# Shaping a minibinder against a Spo0A C-terminal domain protein

The binder covers a mostly helical surface where leucines, alanines and tryptophans lie beside many lysines and arginines. This surface belongs to the sporulation initiation factor Spo0A C-terminal domain-containing protein from Eubacteriales.

Target sequence: MKIYSEDAYHLLHRLGATANYTGFSYLVRALQLCAEEPERLLLVTKWLYPDVAKQYGTNWKAVERNIRTVGRVIWNSNRPLLEDLARRELSQKPCTAQLLAILHASLLPSGSSTDEE

Starting design, a 70-residue minibinder: DDDENDADLDYTPEDLRDVLSDFLWGGGASNEDKREMIRFFRKIIRKGKNPEARRAAREHIRILRRRMAQ

Computed backbone of the complex, before any changes:
């Protein structure tokens, strides 16, 4: 989990996002939760954003809005890298759930879903 | 005005479309989840001051109801 936090920070910086955005912290935390439980991506407004919101003393709509702002920054700053991570061209800015899925897949080492403890 | 979620009243039509897209993208929403989202859009219709946002919210409710019927 600690390695995911550092990898996520570095990836987001390469995409042009910086920690001065509130949504940067929310996005990093969201990615950590997805690494623990990828099924959260099936319904982010119920299974992901509310848990991020609890940690930061806010609500899930504010989490989504702030992550969306970062997604807009990424789209405007380094669309080519985002498309490379998605492994395809993107005709339009992805919604926040799609952005999270792209980033999650990029940060996930091969075989992490089969890790045992 | 009397809602705890005053930030919801600031949503633009584009913001509401993005919220619906996030809600639907993963495909995991049950009909109960869709009813909860309809309640959110109803608050926009009832308390929102932006006519365009209220119209978008009505359209989004219609979309959700159609999906619930499938």
């Amino acid at each position: 989990m600690k390695i995911y936090s550092e990898d996520a920070y570095h990836l987001l910086h390469r995409l042009g996002a910086t920690a001065n955005y509130t949504g940067f912290s929310y996005l990093v935390r969201a990615l950590q939760l997805c690494a623990e439980e990828p099924e959260r991506l099936l319904l982010v407004t119920k299974w992901l954003y509310p848990d991020v919101a609890k940690q930061y003393g806010t609500n899930w709509k504010a989490v989504e809005r702030n992550i969306r702002t970062v997604g807009r920054v990424i789209w405007n700053s380094n669309r080519p890298l985002l498309e490379d991570l998605a492994r395809r061209e993107l005709s339009q800015k992805p919604c926040t759930a799609q952005l999270l899925a792209i980033l999650h897949a990029s940060l996930l080492p091969s075989g992490s879903s089969t890790d045992e403890e | 005005d009397d809602d705890e979620n005053d930030a919801d009243l600031d949503y633009t039509p584009e913001d509401l479309r993005d919220v619906l897209s996030d809600f639907l993208w993963g495909g995991g929403a049950s009909n109960e989840d869709k009813r909860e989202m309809i309640r959110f859009f109803r608050k926009i219709i009832r308390k929102g001051k932006n006519p365009e946002a209220r119209r978008a919210a009505r359209e989004h409710i219609r979309i959700l109801r159609r999906r619930m019927a499938q």

All structures and binding outcomes here are computed, and none has been tested by experiment. Each mutant makes one replacement in the running best, initially the starting design.

## 1. Ala29 to Leu

Binder Ala29, in a loop, rests against target Leu43. Grafting leucine onto the running best loosens its predicted grip. Leucine still meets Leu43, but binder Phe23 loses that contact and Gly28 loses its backbone hydrogen bond to target Leu42. The extra bulk may displace these neighbours.

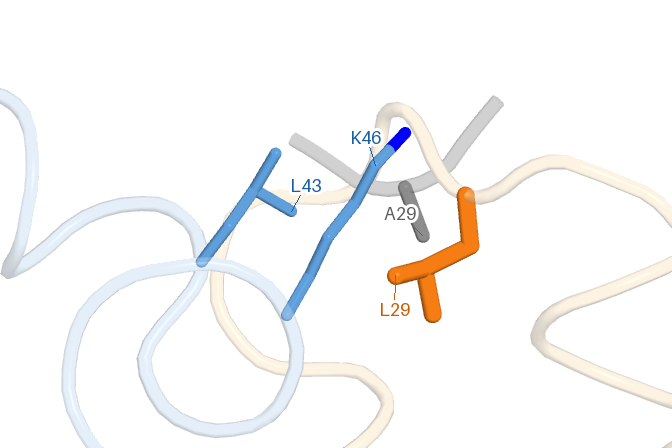
Ala29 to Leu, with the old side chain gray, the new one orange, and target Leu43 and Lys46 blue. Here and below, any dashes link polar atoms that lie close in one sampled model; only those that persist from model to model count as bonds in the text.

## 2. Asp33 to Ile

Asp33, in the binder's second helix, touches target Leu43 and forms a salt bridge with Lys46. The isoleucine mutant sharply reduces predicted binding. No reliable pose emerges, though losing the charge pair is a plausible cause.

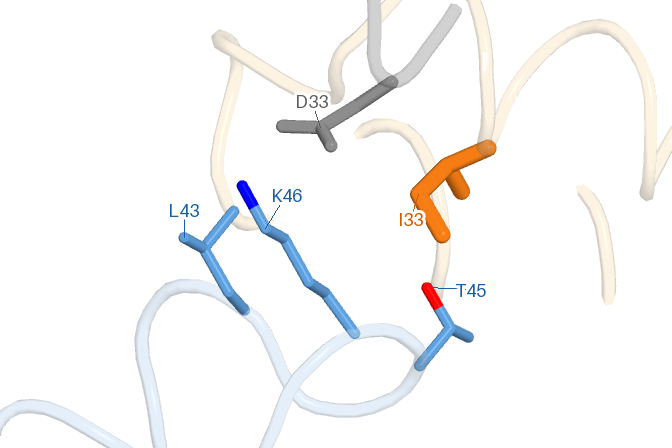
Asp33 to Ile, with target Leu43, Thr45 and Lys46.

## 3. Asp33 to Gln

The same binder aspartate, paired with target Lys46, now becomes a neutral amide. For glutamine, predicted binding is much lower. Its pose is also uncertain, but the two replacements suggest that neither hydrophobic bulk nor polarity substitutes for a short, negative side chain.

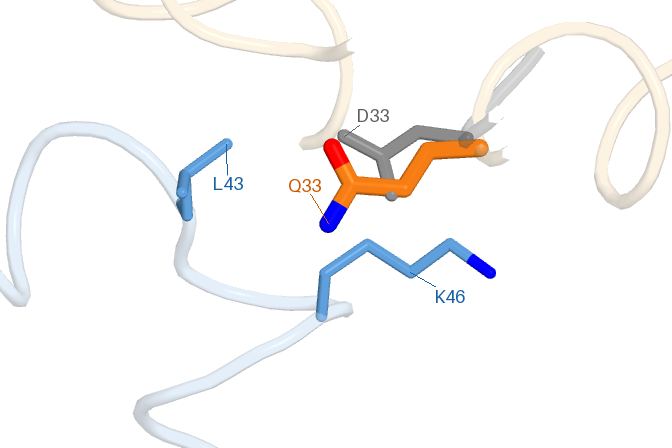
Asp33 to Gln, with target Leu43 and Lys46.

## 4. Phe23 to Ile

Phe23, in the binder's first helix, lies against target Leu43. With isoleucine included, the binder is expected to underperform the running best. It cannot be placed with confidence; perhaps a shorter, branched side chain fills the ring's space poorly.

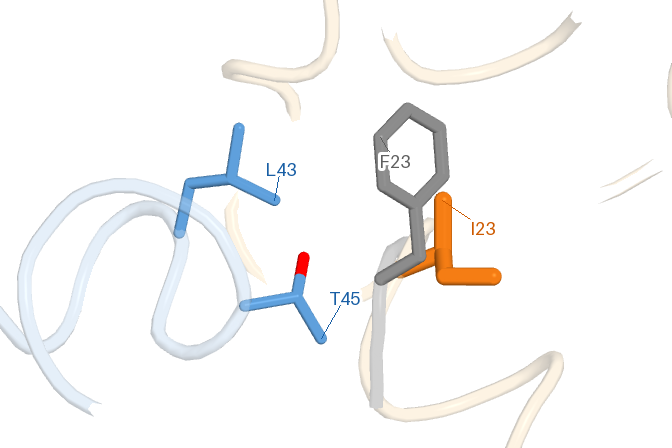
Phe23 to Ile, with target Leu43 and Thr45.

## 5. Asp22 to Ser

Asp22, in the binder's first helix, hydrogen-bonds to the backbone of target Thr96 and Ala97, close to the target's negative Glu64. Grafting in serine greatly improves the predicted grip, and this mutant becomes the running best.

Serine keeps the backbone bonds, adds a hydrogen bond to Thr96 and nestles against target Cys95 and Ala97. Its neutral hydroxyl probably satisfies the site without repelling Glu64, outweighing a lost salt bridge between binder Asp18 and target Arg68.

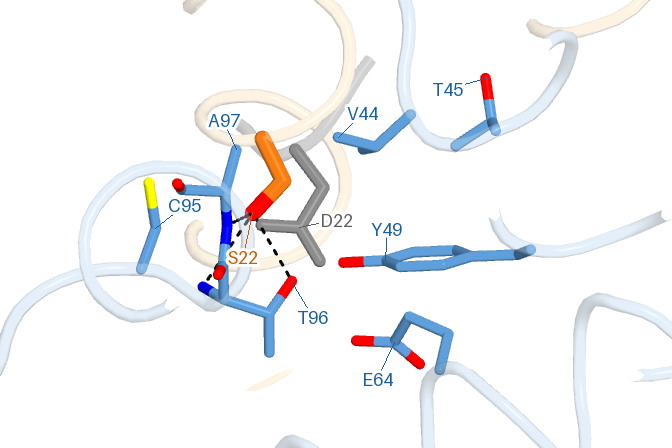
Asp22 to Ser, with target residues including Glu64, Cys95, Thr96 and Ala97.

## 6. Met37 to Ser

Met37, in the binder's second helix, leans on target Thr45. Serine here reduces modelled binding relative to the running best. It makes no lasting target contact, probably because it is too short to span the gap.

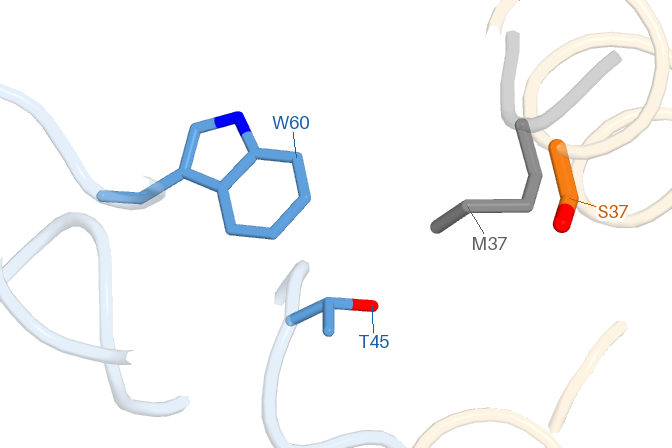
Met37 to Ser, with target Thr45 and Trp60.

## 7. Glu14 to Arg

Glu14, in the binder's first helix, grazes target Lys93. For arginine, computed binding is lower. The new side chain finds no stable partner, and its positive charge may be unwelcome near the lysine.

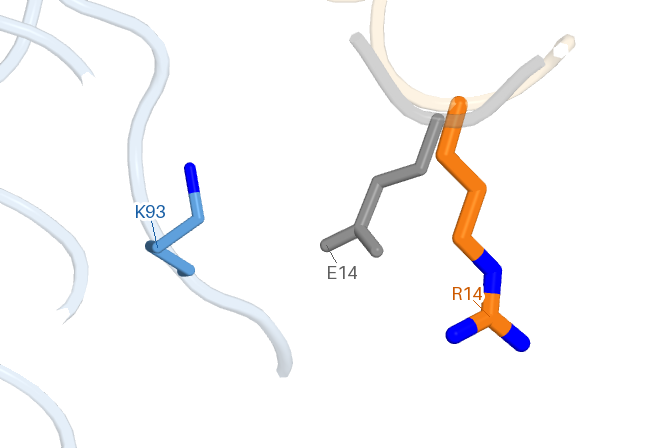
Glu14 to Arg, with target Lys93.

## 8. Tyr11 to Phe

Binder Tyr11, in a loop, brushes target Lys61 and Arg68. With phenylalanine in place, the binder is expected to fall far behind the running best. Only the faint Arg68 contact remains. The hydroxyl seems important, but the contacts do not explain so large a loss.

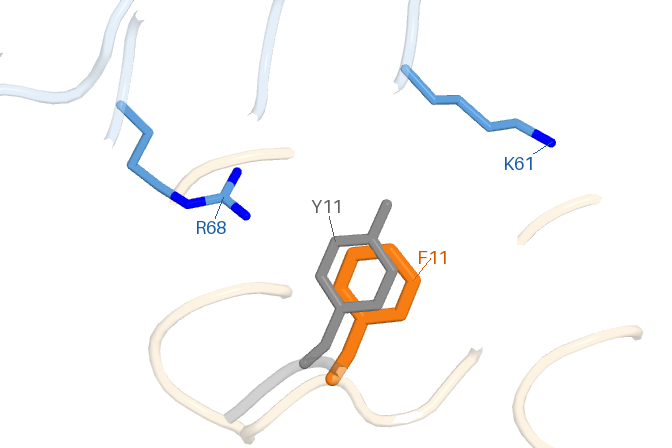
Tyr11 to Phe, with target Lys61 and Arg68.

## 9. Phe40 to Asp

Phe40, in the binder's second helix, presses against target Lys61. Introducing aspartate greatly loosens the predicted grip. A salt bridge to Lys61 forms, while binder Asp33 loses contact with target Leu43. An exposed charge pair probably cannot repay the loss of aromatic packing against lysine's long side chain.

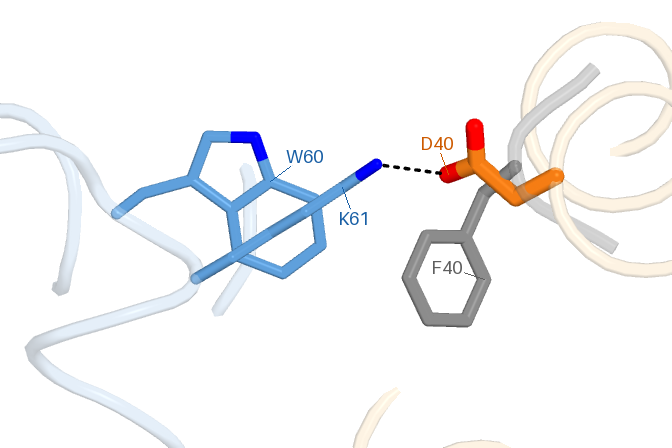
Phe40 to Asp, with target Trp60 and Lys61.

## 10. Ala7 to Ser

Binder Ala7, in a loop, only just reaches target Arg65. The serine mutant does essentially nothing to predicted binding and is not kept. Serine holds no persistent contact, consistent with a peripheral position.

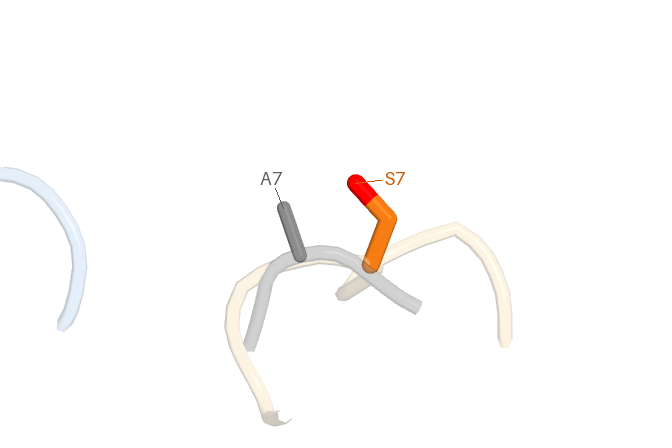
Ala7 to Ser, with no target residue near enough to draw.

## 11. Gly28 to Lys

Binder Gly28, in the loop after the first helix, shares a backbone hydrogen bond with target Leu42. For lysine, predicted binding is higher, and the replacement joins Ser22 in the running best.

The backbone bond gives way to packing against target Leu42 and Trp47, while binder Phe40 gains contact with target Trp60. Lysine's hydrocarbon stem likely covers a nonpolar patch that glycine cannot reach.

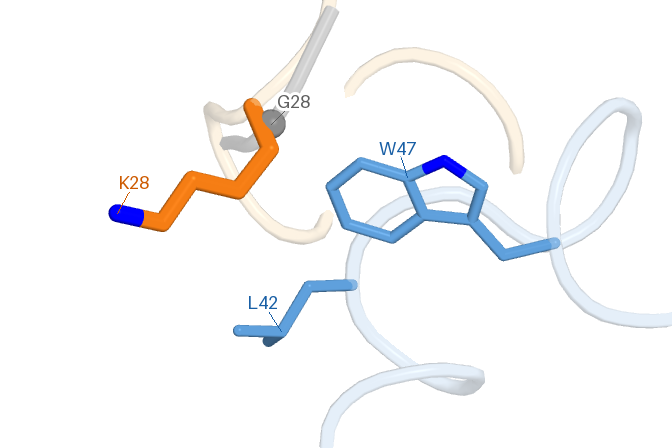
Gly28 to Lys, with target Leu42 and Trp47.

## 12. Arg65 to Glu

The binder's own Arg65, in its third helix, has no regular target contact. With glutamate included, the binder is predicted to track the running best closely. Glutamate also stays clear of the target, which probably explains the tolerance. It is not carried forward.

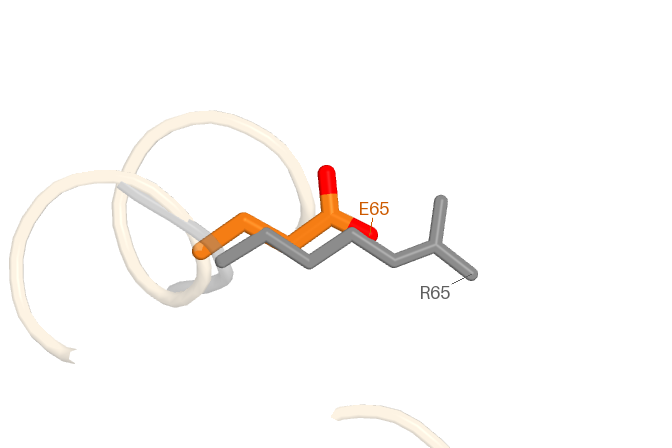
Binder Arg65 to Glu, with no target residue near enough to draw.

## 13. Lys47 to Arg

Lys47, in the binder's second helix, also lacks a steady target partner. Grafting in arginine leaves the modelled grip unchanged, so lysine stays. Arginine finds no partner either, and a new salt bridge between binder Glu14 and target Arg72 brings no evident benefit.

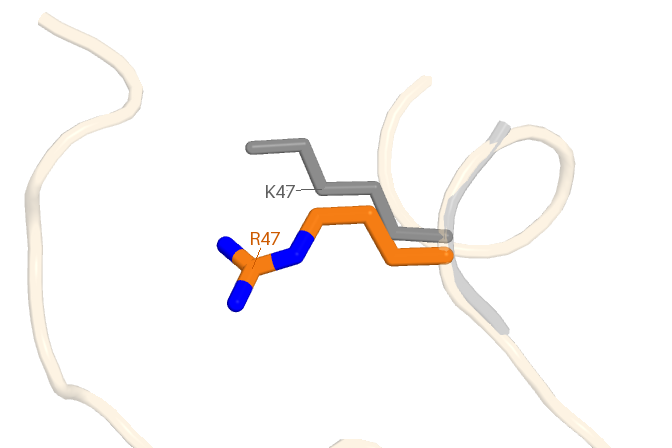
Lys47 to Arg, with no target residue near enough to draw.

## 14. Ser21 to Asp

Ser21, in the binder's first helix, touches target Cys95. Aspartate makes essentially no difference to computed binding and is not adopted. It keeps the Cys95 contact, suggesting room for either small polar residue.

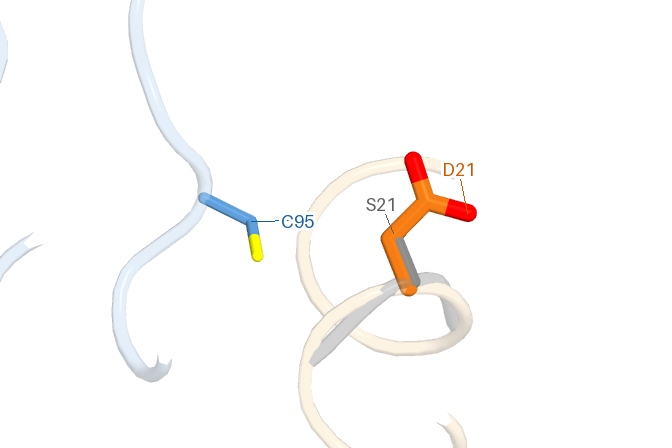
Ser21 to Asp, with target Cys95.

## 15. Phe23 to Tyr

In the running best, binder Phe23 sits against target Leu43 and Thr45. For tyrosine, predicted binding is far lower. Both contacts persist, though binder Asp18 loses a hydrogen bond to target Thr96 and binder Ser22 gains one. These shifts explain little; the added hydroxyl may be crowded or costly to bury.

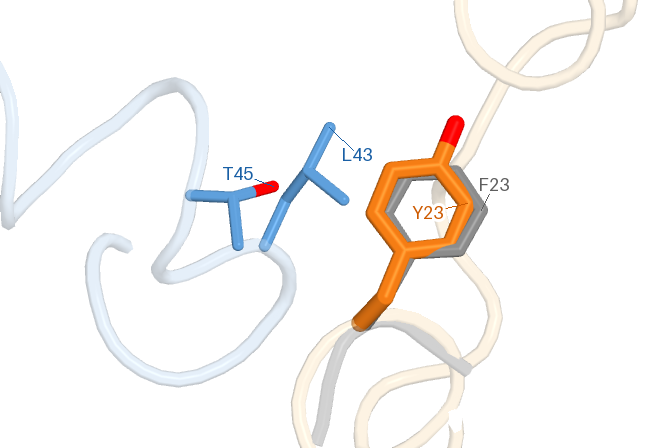
Phe23 to Tyr, with target Leu43 and Thr45.

## 16. Val19 to Ile

Val19, in the binder's first helix, contacts target Glu64. With isoleucine present, the binder is expected to match the running best, which keeps valine. The same contact remains, so the extra carbon apparently adds little.

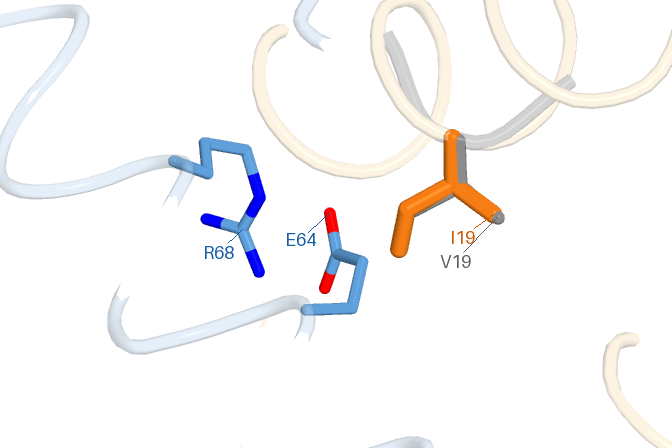
Val19 to Ile, with target Glu64 and Arg68.

## 17. Lys28 to Arg

Binder Lys28 lies across target Leu42 and Trp47. Swapping in arginine leaves the predicted grip about the same, and lysine is retained. Arginine covers the same residues, supporting the idea that a long stem is what matters.

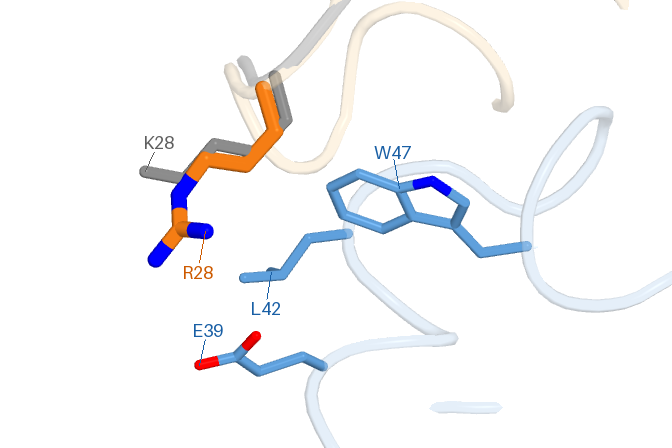
Lys28 to Arg, with target Glu39, Leu42 and Trp47.

## 18. Phe23 to Asn

Binder Phe23, against target Leu43 and Thr45, now becomes small and polar. Asparagine greatly reduces predicted binding relative to the running best, and no dependable pose emerges. Together with isoleucine and tyrosine, it suggests that this site prefers a wholly nonpolar ring.

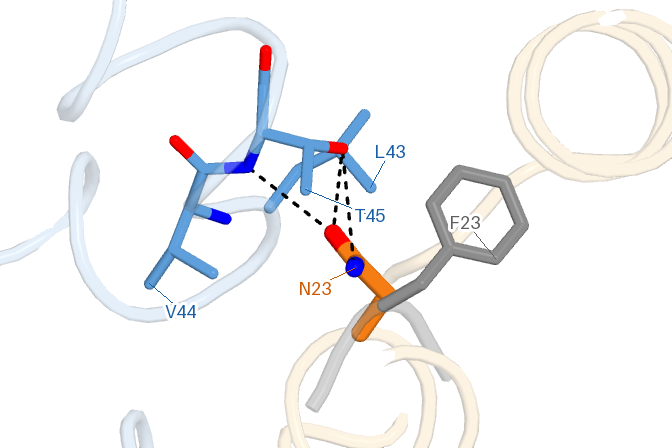
Phe23 to Asn, with target Leu43, Val44 and Thr45.

## What this target wants from a binder

The overall best design carries Asp22 to Ser and Gly28 to Lys. Its interface is modelled with confidence, and its predicted binding is far better than the starting design's.

Final sequence: DDDENDADLDYTPEDLRDVLSSFLWGGKASNEDKREMIRFFRKIIRKGKNPEARRAAREHIRILRRRMAQ

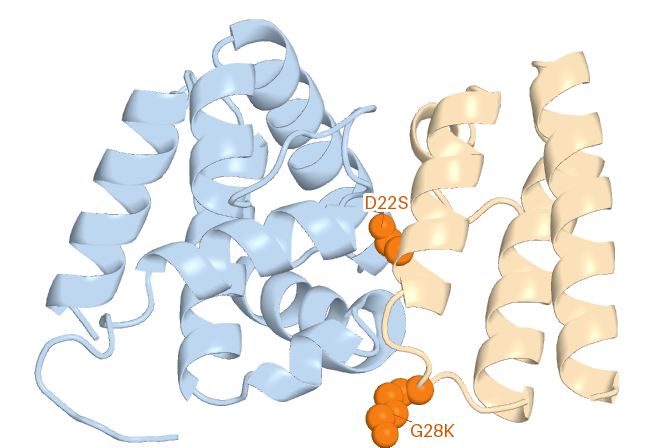
The final complex, with the target pale blue, the binder pale orange, and the changed side chains, Ser22 and Lys28, as orange spheres.

The predictions favor a small, neutral hydrogen-bonding residue at binder position 22, facing the backbone of target Thr96 and Ala97, and a long side chain such as lysine or arginine at 28, over target Leu42 and Trp47. They favor keeping binder Phe23, Met37 and Phe40 for nonpolar packing, Asp33 to pair with target Lys46, and binder Tyr11 and Glu14 despite their light contacts.

Other modelled contacts remain untested by replacement. Binder Trp25 covers target Leu41, Ala97, Gln98 and Ala101, while binder Glu4, Asp8, Asp15 and Asp18 pair with the target's lysines and arginines.

On the binder, the predictions disfavor aspartate at 22, leucine's bulk at 29, a positive charge at 14, removing the hydroxyl at 11 or adding one at 23, and trading the ring at 40 for a salt bridge.